# An antibody Fv against an anti-sigma B factor antagonist

How can a binder cover oily side chains without stranding the charged groups beside them? That is the problem posed by this largely helical site on the anti-sigma B factor antagonist from Bacillaceae. All structures and outcomes here are computed predictions, untested by experiment.

Target: MLEINSTSVADKSMTVFLSGYIDITTASILTTYVEQLDELHHKTLSLNFKDVSFIDSTGIGAILKIIFSSQDQDFEVKLEEMSTELKDILEMVGVFRILEAVQRD

Starting design: VH: QVQLVQSGAEVKKPGSSVKVSCKASGYGVTSRNINWVRQAPGQGLEWMGEIDPEDGSTYYNEKFKAKATITADKSTSTAYMELSSLRSEDTAVYYCARPRYKGLSFFEYWGQGTTVTVSS VL: DIQMTQSPSSLSASVGDRVTITCRASQDIILYLNWYQQKPGKAPKLLIYYTSILQSGVPSRFSGSGSGTDFTFTISSLQPEDIATYFCQQGLSKPYTFGGGTKVEIK

Folding the sequences together gives this model.
Amino acid sequence: MLEINSTSVADKSMTVFLSGYIDITTASILTTYVEQLDELHHKTLSLNFKDVSFIDSTGIGAILKIIFSSQDQDFEVKLEEMSTELKDILEMVGVFRILEAVQRD
Amino acid sequence: QVQLVQSGAEVKKPGSSVKVSCKASGYGVTSRNINWVRQAPGQGLEWMGEIDPEDGSTYYNEKFKAKATITADKSTSTAYMELSSLRSEDTAVYYCARPRYKGLSFFEYWGQGTTVTVSS
Amino acid sequence: DIQMTQSPSSLSASVGDRVTITCRASQDIILYLNWYQQKPGKAPKLLIYYTSILQSGVPSRFSGSGSGTDFTFTISSLQPEDIATYFCQQGLSKPYTFGGGTKVEIK
Repeated sequence: MLEINSTSVADKSMTVFLSGYIDITTASILTTYVEQLDELHHKTLSLNFKDVSFIDSTGIGAILKIIFSSQDQDFEVKLEEMSTELKDILEMVGVFRILEAVQRD
Repeated sequence: QVQLVQSGAEVKKPGSSVKVSCKASGYGVTSRNINWVRQAPGQGLEWMGEIDPEDGSTYYNEKFKAKATITADKSTSTAYMELSSLRSEDTAVYYCARPRYKGLSFFEYWGQGTTVTVSS
Repeated sequence: DIQMTQSPSSLSASVGDRVTITCRASQDIILYLNWYQQKPGKAPKLLIYYTSILQSGVPSRFSGSGSGTDFTFTISSLQPEDIATYFCQQGLSKPYTFGGGTKVEIK
């Protein structure tokens, strides 16, 4: 199960709070939610992982789709409040390396 | 809407050279490295090298470093690959390709291919 | 250089069949594995990147999975338009390398 809530932090940023599981059963919920946000141009989208308890390879793929779409729609992505375990997973699979390369533009 | 258009087929004699072109066009074109990929008849795909069209820097697959010279003309959005001292085993289809996104080397855009035939 | 071993080299299946193709890397490539479709006389077409992410416009019957050195490409229900040769490609380190291809035919 994945619950998603969002809020505008300032005129130039938005935070999407993720709670639960990001896996094969929920990944499309996440990508669809972000695709329906129509106000990201020239803004920063922060994904908050504080309440994320599980992620698999399909969930990582969803995060990467969002990172790549930021190049198409001209916004910045930040990944926030990851547990130590989640940080280790994302580093091992190269997500931070990819994020840096995408946003070095 | 990026499109890569390559120069036409070439028939060459052994010992000669050939220069294949790859012109990038399309709305919203952004700089990405142009990659060259070879496919010999009935064979798989081989990555030959790449060029950053902004500064001309290149990286070659060592297998092709003595055979191929990759260049670019920024003003015309065109990359080139010159093959020297052609031999019959250089007969192949040569593709240019580029990624859409930075961060990974996956090739979303491909030229139509240029057939180079080397025969006596 | 990272060698990519793809199997089978060819297969025949009926429309509606599940088709599975495997790709093995000689070194750990993490998730940096891409899949292409190539029809005769045409350039390769990207289907899947980063192991499992479908390229825009690619039908959902195509999927990819795996990690490290062992990767799988699946067509859940083969369609007539899926007749083609399929290639895997590693994108972790230069020189980038491709598998030998799998020719898929309808019987």

Numbering is sequential along each chain. Binder residues are marked VH or VL; unmarked residues belong to the target.

## Trial 1

Problem: VH Pro53, in CDR-H2, makes no steady target contact. What is the likely effect of P53L?

Solution: Likely a loss in binding. The variant has no dependable pose, perhaps because proline's rigid ring helps shape the loop.

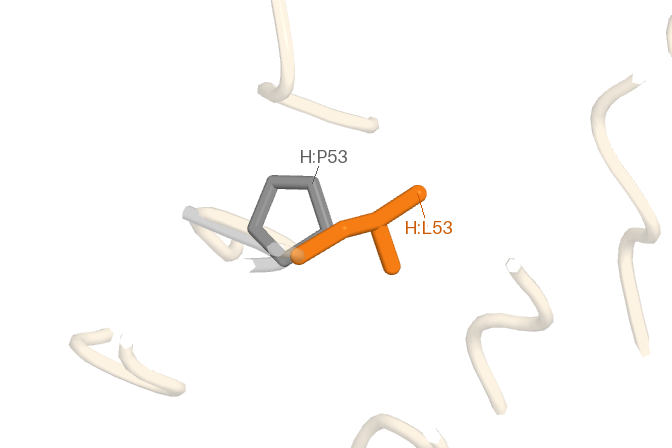
VH P53L overlaid on the earlier pose, with the old side chain gray and the new orange; target residues, blue in close-ups, are too distant to appear. Each close-up shows one of several predicted models, with close polar atoms joined by dashes; the text goes by what most predictions agree on, which may be fewer bonds.

## Trial 2

Problem: VH Gly103, in CDR-H3, grazes Ile98 and Ala101. Does G103S bind more tightly than the current lead?

Solution: No; predicted binding is weaker. The placement becomes uncertain. Serine may crowd the target or disfavor a backbone turn that glycine allows.

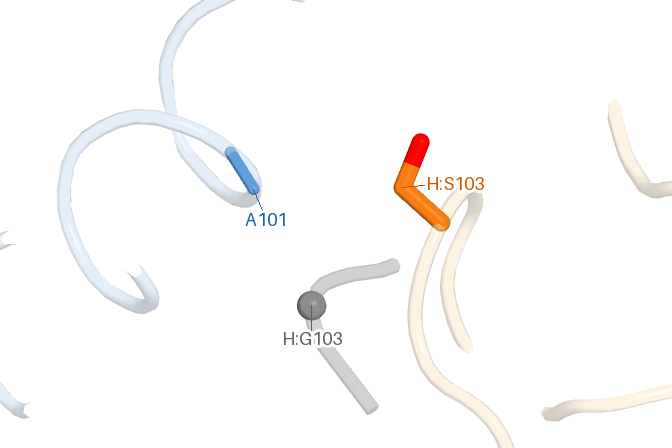
VH G103S overlaid on the earlier pose, beside Ala101.

## Trial 3

Problem: VL Tyr32, in CDR-L1, brushes Val93, Gly94, Arg97 and Ile98. Does Y32I increase, decrease or preserve binding?

Solution: Predicted binding decreases sharply. No reliable pose emerges. Isoleucine lacks tyrosine's reach and hydroxyl, which may matter beside this partly polar patch.

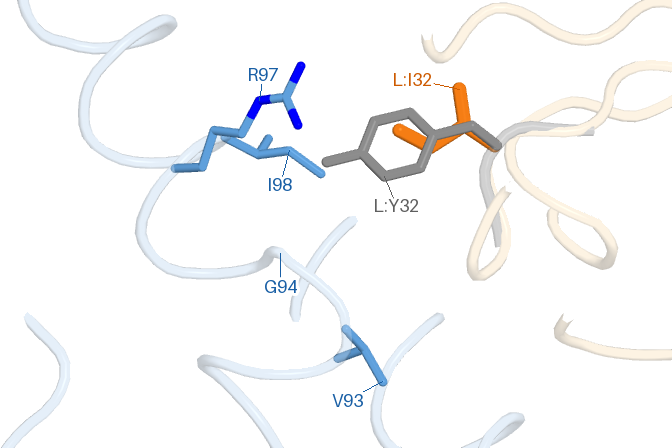
VL Y32I overlaid on the earlier pose, with Val93, Gly94, Arg97 and Ile98.

## Trial 4

Problem: VH Ser105, in CDR-H3, has no stable target contact. Is S105N likely to gain or lose affinity?

Solution: Likely to gain considerably, and it becomes the current lead. VH Asn105 has no stable contact either, but the pose shifts. VH Tyr101 now packs against Val102, VH Leu104 against Ala101, and VH Phe106 against Phe68. VH Tyr101 loses its hydrogen bond and packing with Asp72, and VH Lys102 its salt bridge to Asp105. Asparagine may act indirectly, favoring a loop arrangement that trades polar contacts for hydrophobic ones.

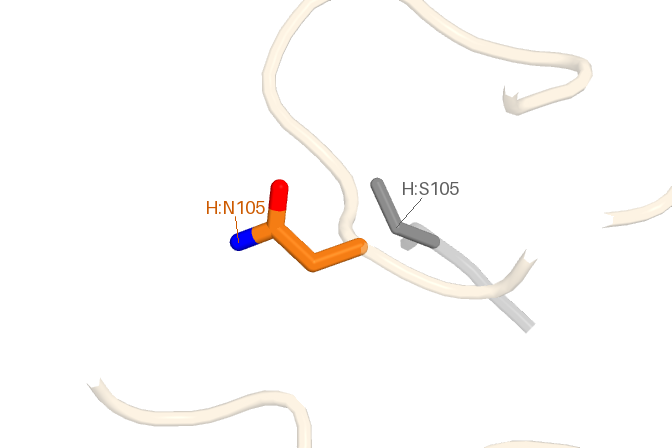
VH S105N, with no target residue near enough to draw.

## Trial 5

Problem: VH Arg100, in CDR-H3, forms a salt bridge with Asp72. What should we expect from R100K?

Solution: Likely a large loss in binding. Lysine hardly reaches Asp72, and VL Tyr32 loses a hydrogen bond to Arg97. Keeping the charge seems insufficient when the pairing breaks.

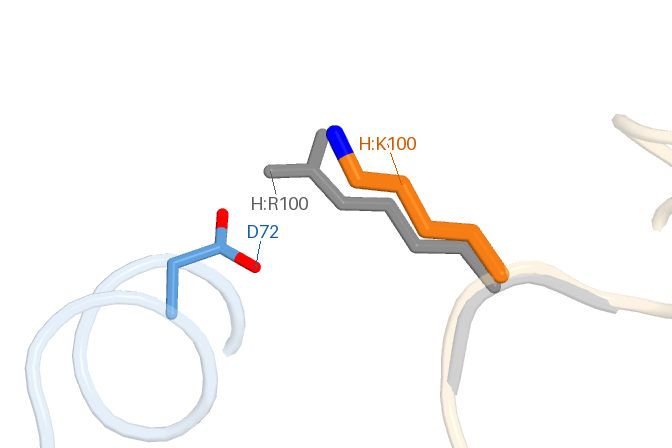
VH R100K near Asp72, with the old binder overlaid on the new pose.

## Trial 6

Problem: Neither VH Glu108 (CDR-H3) nor VL Ser52 (CDR-L2) steadily touches the target. Do VH E108P and VL S52G together tighten binding?

Solution: Yes, predicted binding is tighter, and both join the current lead. Neither new residue makes steady contact. Altered loop flexibility could be responsible, but neither mutation can be credited alone.

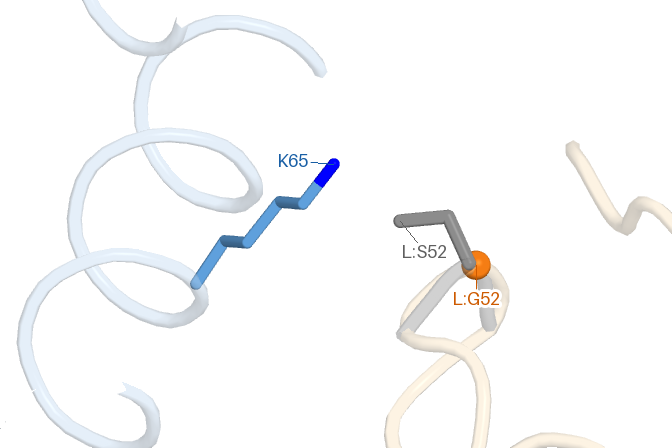
VL S52G near Lys65.

## Trial 7

Problem: VH Leu104, in CDR-H3, nestles against Phe68, Ile98 and Ala101. How would you classify the effect of L104M on binding?

Solution: Greatly decreased, by prediction. The complex is no longer placed with confidence. Methionine is also hydrophobic, but its flexible, unbranched chain may fill this space less well.

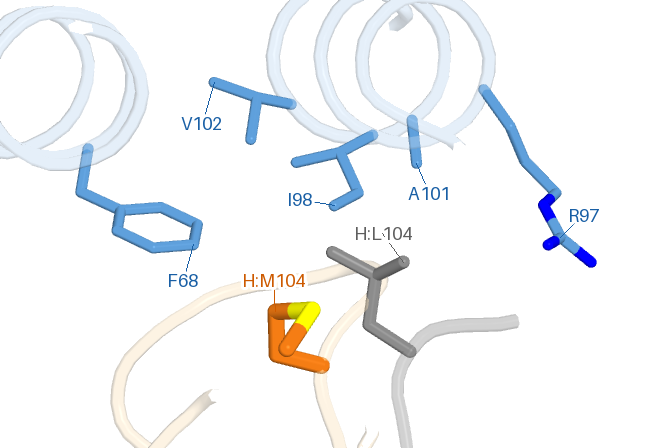
VH L104M among Phe68, Arg97, Ile98, Ala101 and Val102.

## Trial 8

Problem: VL Leu31, in CDR-L1, rests against Ile60. Is L31E likely to gain or lose affinity?

Solution: Likely to lose a great deal. No convincing pose remains, plausibly because a carboxylate pays heavily for shedding water against a nonpolar surface.

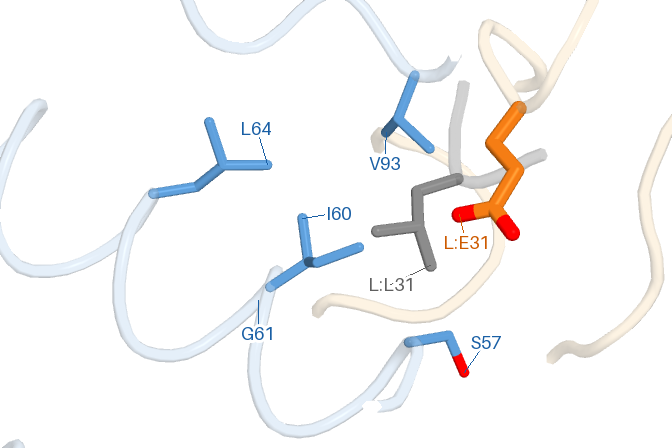
VL L31E with Ser57, Ile60, Gly61, Leu64 and Val93.

## Trial 9

Problem: VH Phe106, in CDR-H3, leans on Phe68. What is the likely effect of F106W?

Solution: Likely a steep loss in binding. The pose becomes unreliable, suggesting that tryptophan's double ring is too bulky here.

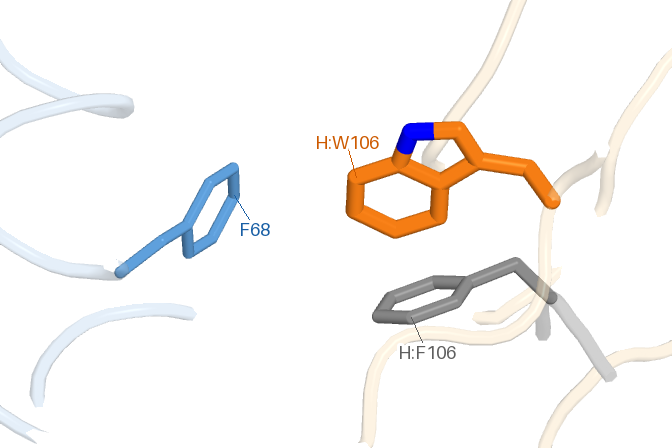
VH F106W beside Phe68.

## Trial 10

Problem: VL Tyr50, in CDR-L2, contacts Leu64, Phe68 and Ile98. Does Y50F bind more tightly than the current lead?

Solution: Yes, it is predicted to, and it becomes the current lead. Phenylalanine keeps all three contacts, while VH Arg32 gains a salt bridge to Asp105. Tyrosine's hydrogen bond to the Val93 backbone, present at the start, was already gone, so removing the hydroxyl may avoid burying an unpaired polar group.

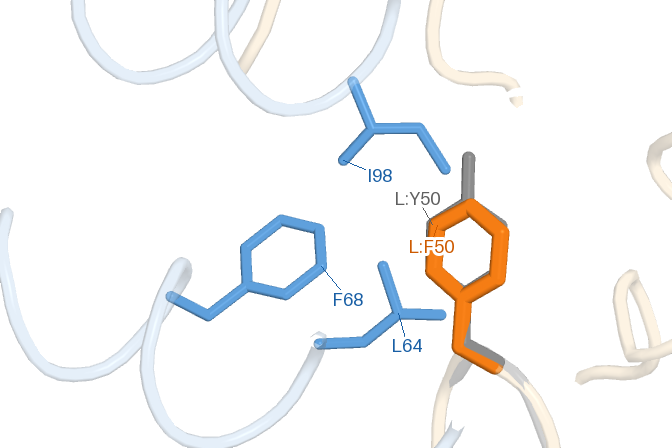
VL Y50F against Leu64, Phe68 and Ile98.

## Trial 11

Problem: VL Tyr32 now hydrogen-bonds to Arg97 and the Val93 backbone. Does Y32Q increase, decrease or preserve binding?

Solution: Modelled binding decreases greatly. The variant finds no clear placement. Glutamine can form hydrogen bonds but, like isoleucine, probably cannot replace a rigid ring holding a hydroxyl in position.

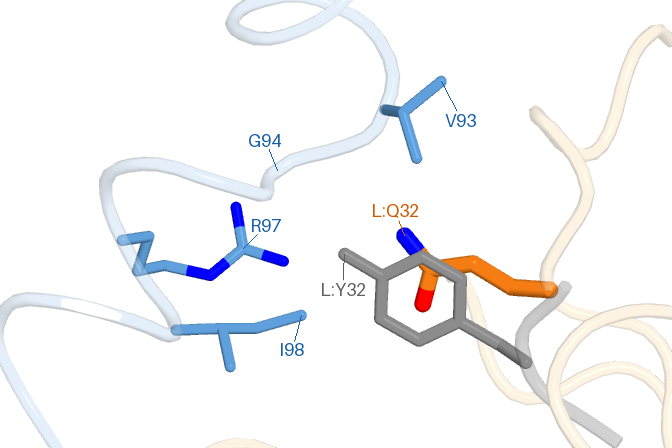
VL Y32Q with Val93, Gly94, Arg97 and Ile98.

## Trial 12

Problem: VH Phe106 touches Phe68, and VL Ile53, in CDR-L2, lies against Leu64, Lys65 and Phe68. Are VH F106Y and VL I53L together likely to gain or lose affinity?

Solution: Likely to lose substantially. Both new residues keep the same partners, so the contacts do not explain the drop, and either mutation could be responsible.

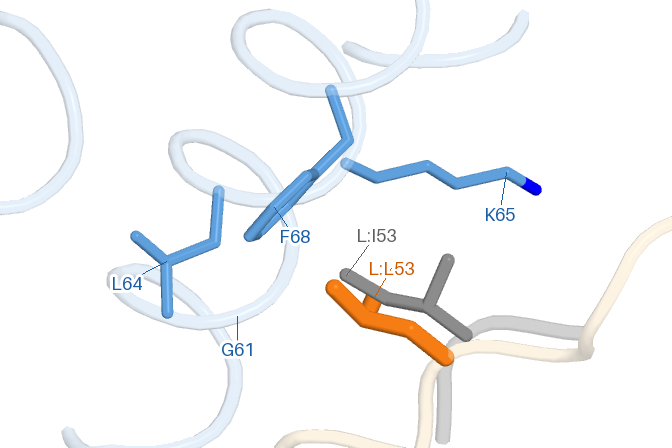
VL I53L with Gly61, Leu64, Lys65 and Phe68.

## Trial 13

Problem: VH Tyr101, in CDR-H3, packs against Phe68, Gln71 and Val102, while VL Tyr32 hydrogen-bonds to Val93 and Arg97. What is the likely effect of VH Y101S with VL Y32G?

Solution: Likely a severe loss in binding. No trustworthy pose results. Removing both rings probably strips away packing and hydrogen bonds, though each mutation's share is unknown.

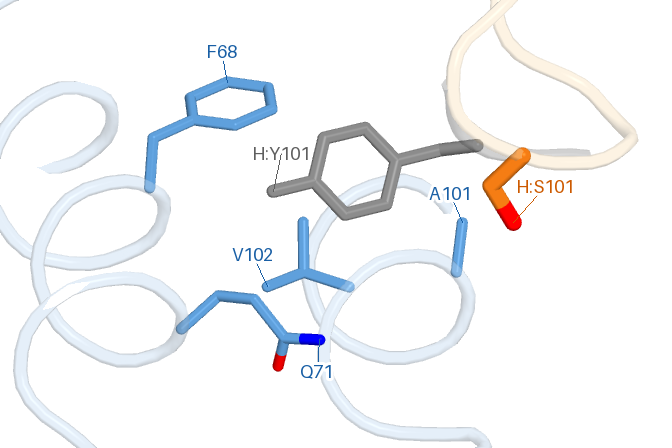
VH Y101S overlaid on the earlier pose, with Phe68, Gln71, Ala101 and Val102.

## Trial 14

Problem: VL Ile53 sits against Leu64, Lys65 and Phe68. Does I53Y bind more tightly than the current lead?

Solution: No; predicted binding is far weaker. The placement turns doubtful, perhaps because tyrosine cannot fit against the helix where compact isoleucine does.

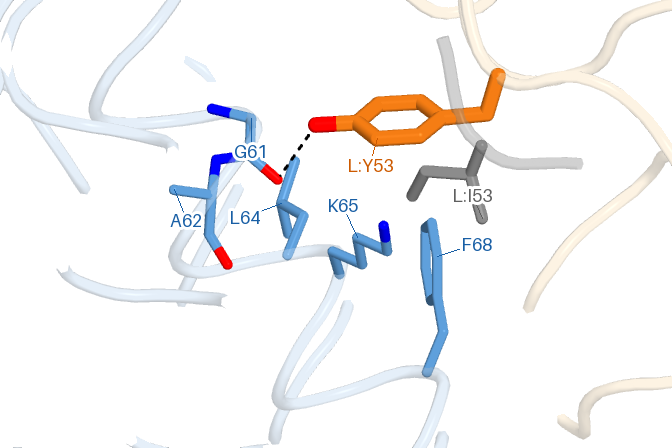
VL I53Y with Gly61, Ala62, Leu64, Lys65 and Phe68.

## Trial 15

Problem: VH Arg100 still pairs with Asp72. In the current lead, which has changed since trial 5, how would you classify the effect of R100K?

Solution: Predicted binding is essentially unchanged, and the mutation is not kept. This time lysine holds the salt bridge. Together, the two trials suggest that the pairing matters, and that lysine's ability to make it depends on the surrounding design.

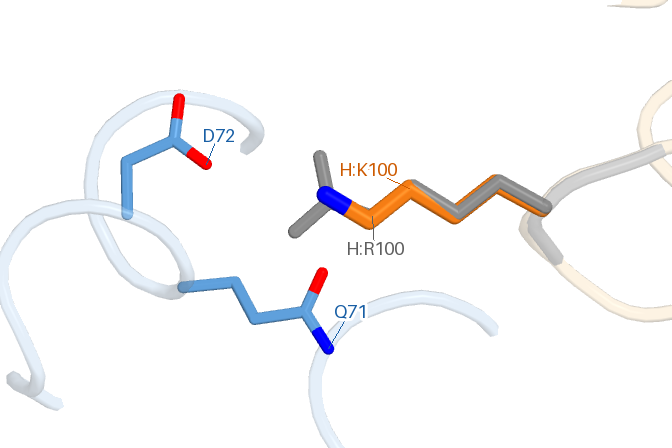
VH R100K near Gln71 and Asp72.

## Trial 16

Problem: VL Ile30, in CDR-L1, contacts Val93. Is I30M likely to gain or lose affinity?

Solution: Likely neither; affinity probably holds, and the current lead stays. Methionine touches Met92 as well as Val93, but its greater flexibility may offset the added contact.

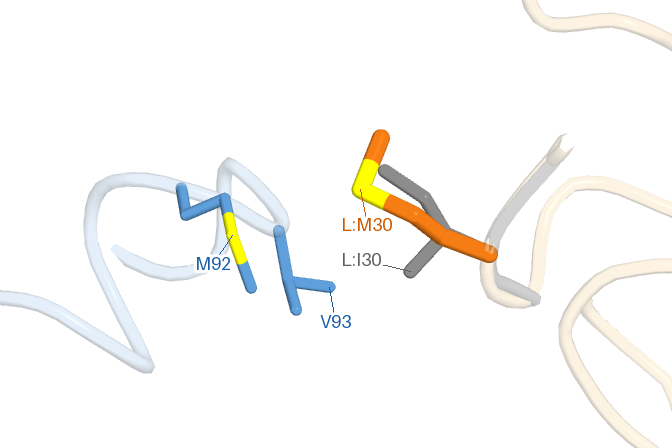
VL I30M beside Met92 and Val93.

## What does this target want from a binder?

The best design, from trial 10, carries VH S105N and E108P with VL S52G and Y50F. Its interface is confidently modelled, and its predicted binding far exceeds that of the starting design.

Final design: VH: QVQLVQSGAEVKKPGSSVKVSCKASGYGVTSRNINWVRQAPGQGLEWMGEIDPEDGSTYYNEKFKAKATITADKSTSTAYMELSSLRSEDTAVYYCARPRYKGLNFFPYWGQGTTVTVSS VL: DIQMTQSPSSLSASVGDRVTITCRASQDIILYLNWYQQKPGKAPKLLIYFTGILQSGVPSRFSGSGSGTDFTFTISSLQPEDIATYFCQQGLSKPYTFGGGTKVEIK

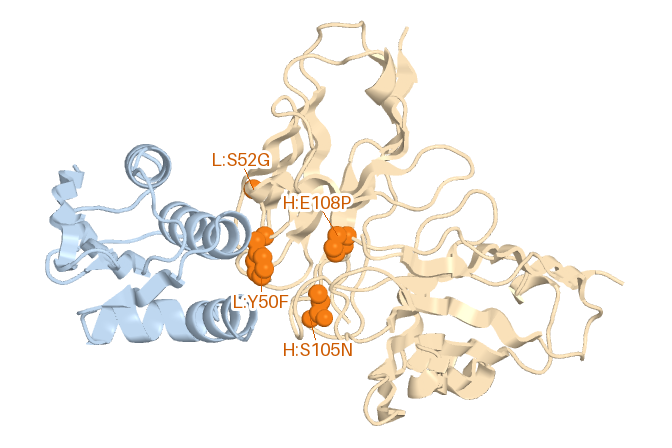
The final complex, with the target pale blue, the binder pale orange and side chains changed from the start as orange spheres.

The predictions favor closely fitted hydrophobic cover for Phe68 and nearby Leu64 and Ile98. It comes from aromatic rings at VH Tyr101, VH Phe106, VL Tyr49 and VL Phe50, and branched chains at VH Leu104 and VL Ile53. VL Leu31 extends the cover to Ile60, and either isoleucine or methionine at VL 30 suits Val93.

Polar groups appear best placed where they have partners: VL Tyr32 with Arg97 and the Val93 backbone, VH Arg100 with Asp72, and VH Arg32 with Asp105. Away from direct contact, the predictions favor VH Pro53, VH Asn105, and VH Pro108 together with VL Gly52.

They disfavor charge at VL 31, larger rings at VH 106 or VL 53, methionine at VH 104, and replacing VL Tyr32 or VH Gly103, whose backbone hydrogen-bonds to Arg97 in the final model. Even a conservative swap can be costly in these predictions when it disturbs the fit.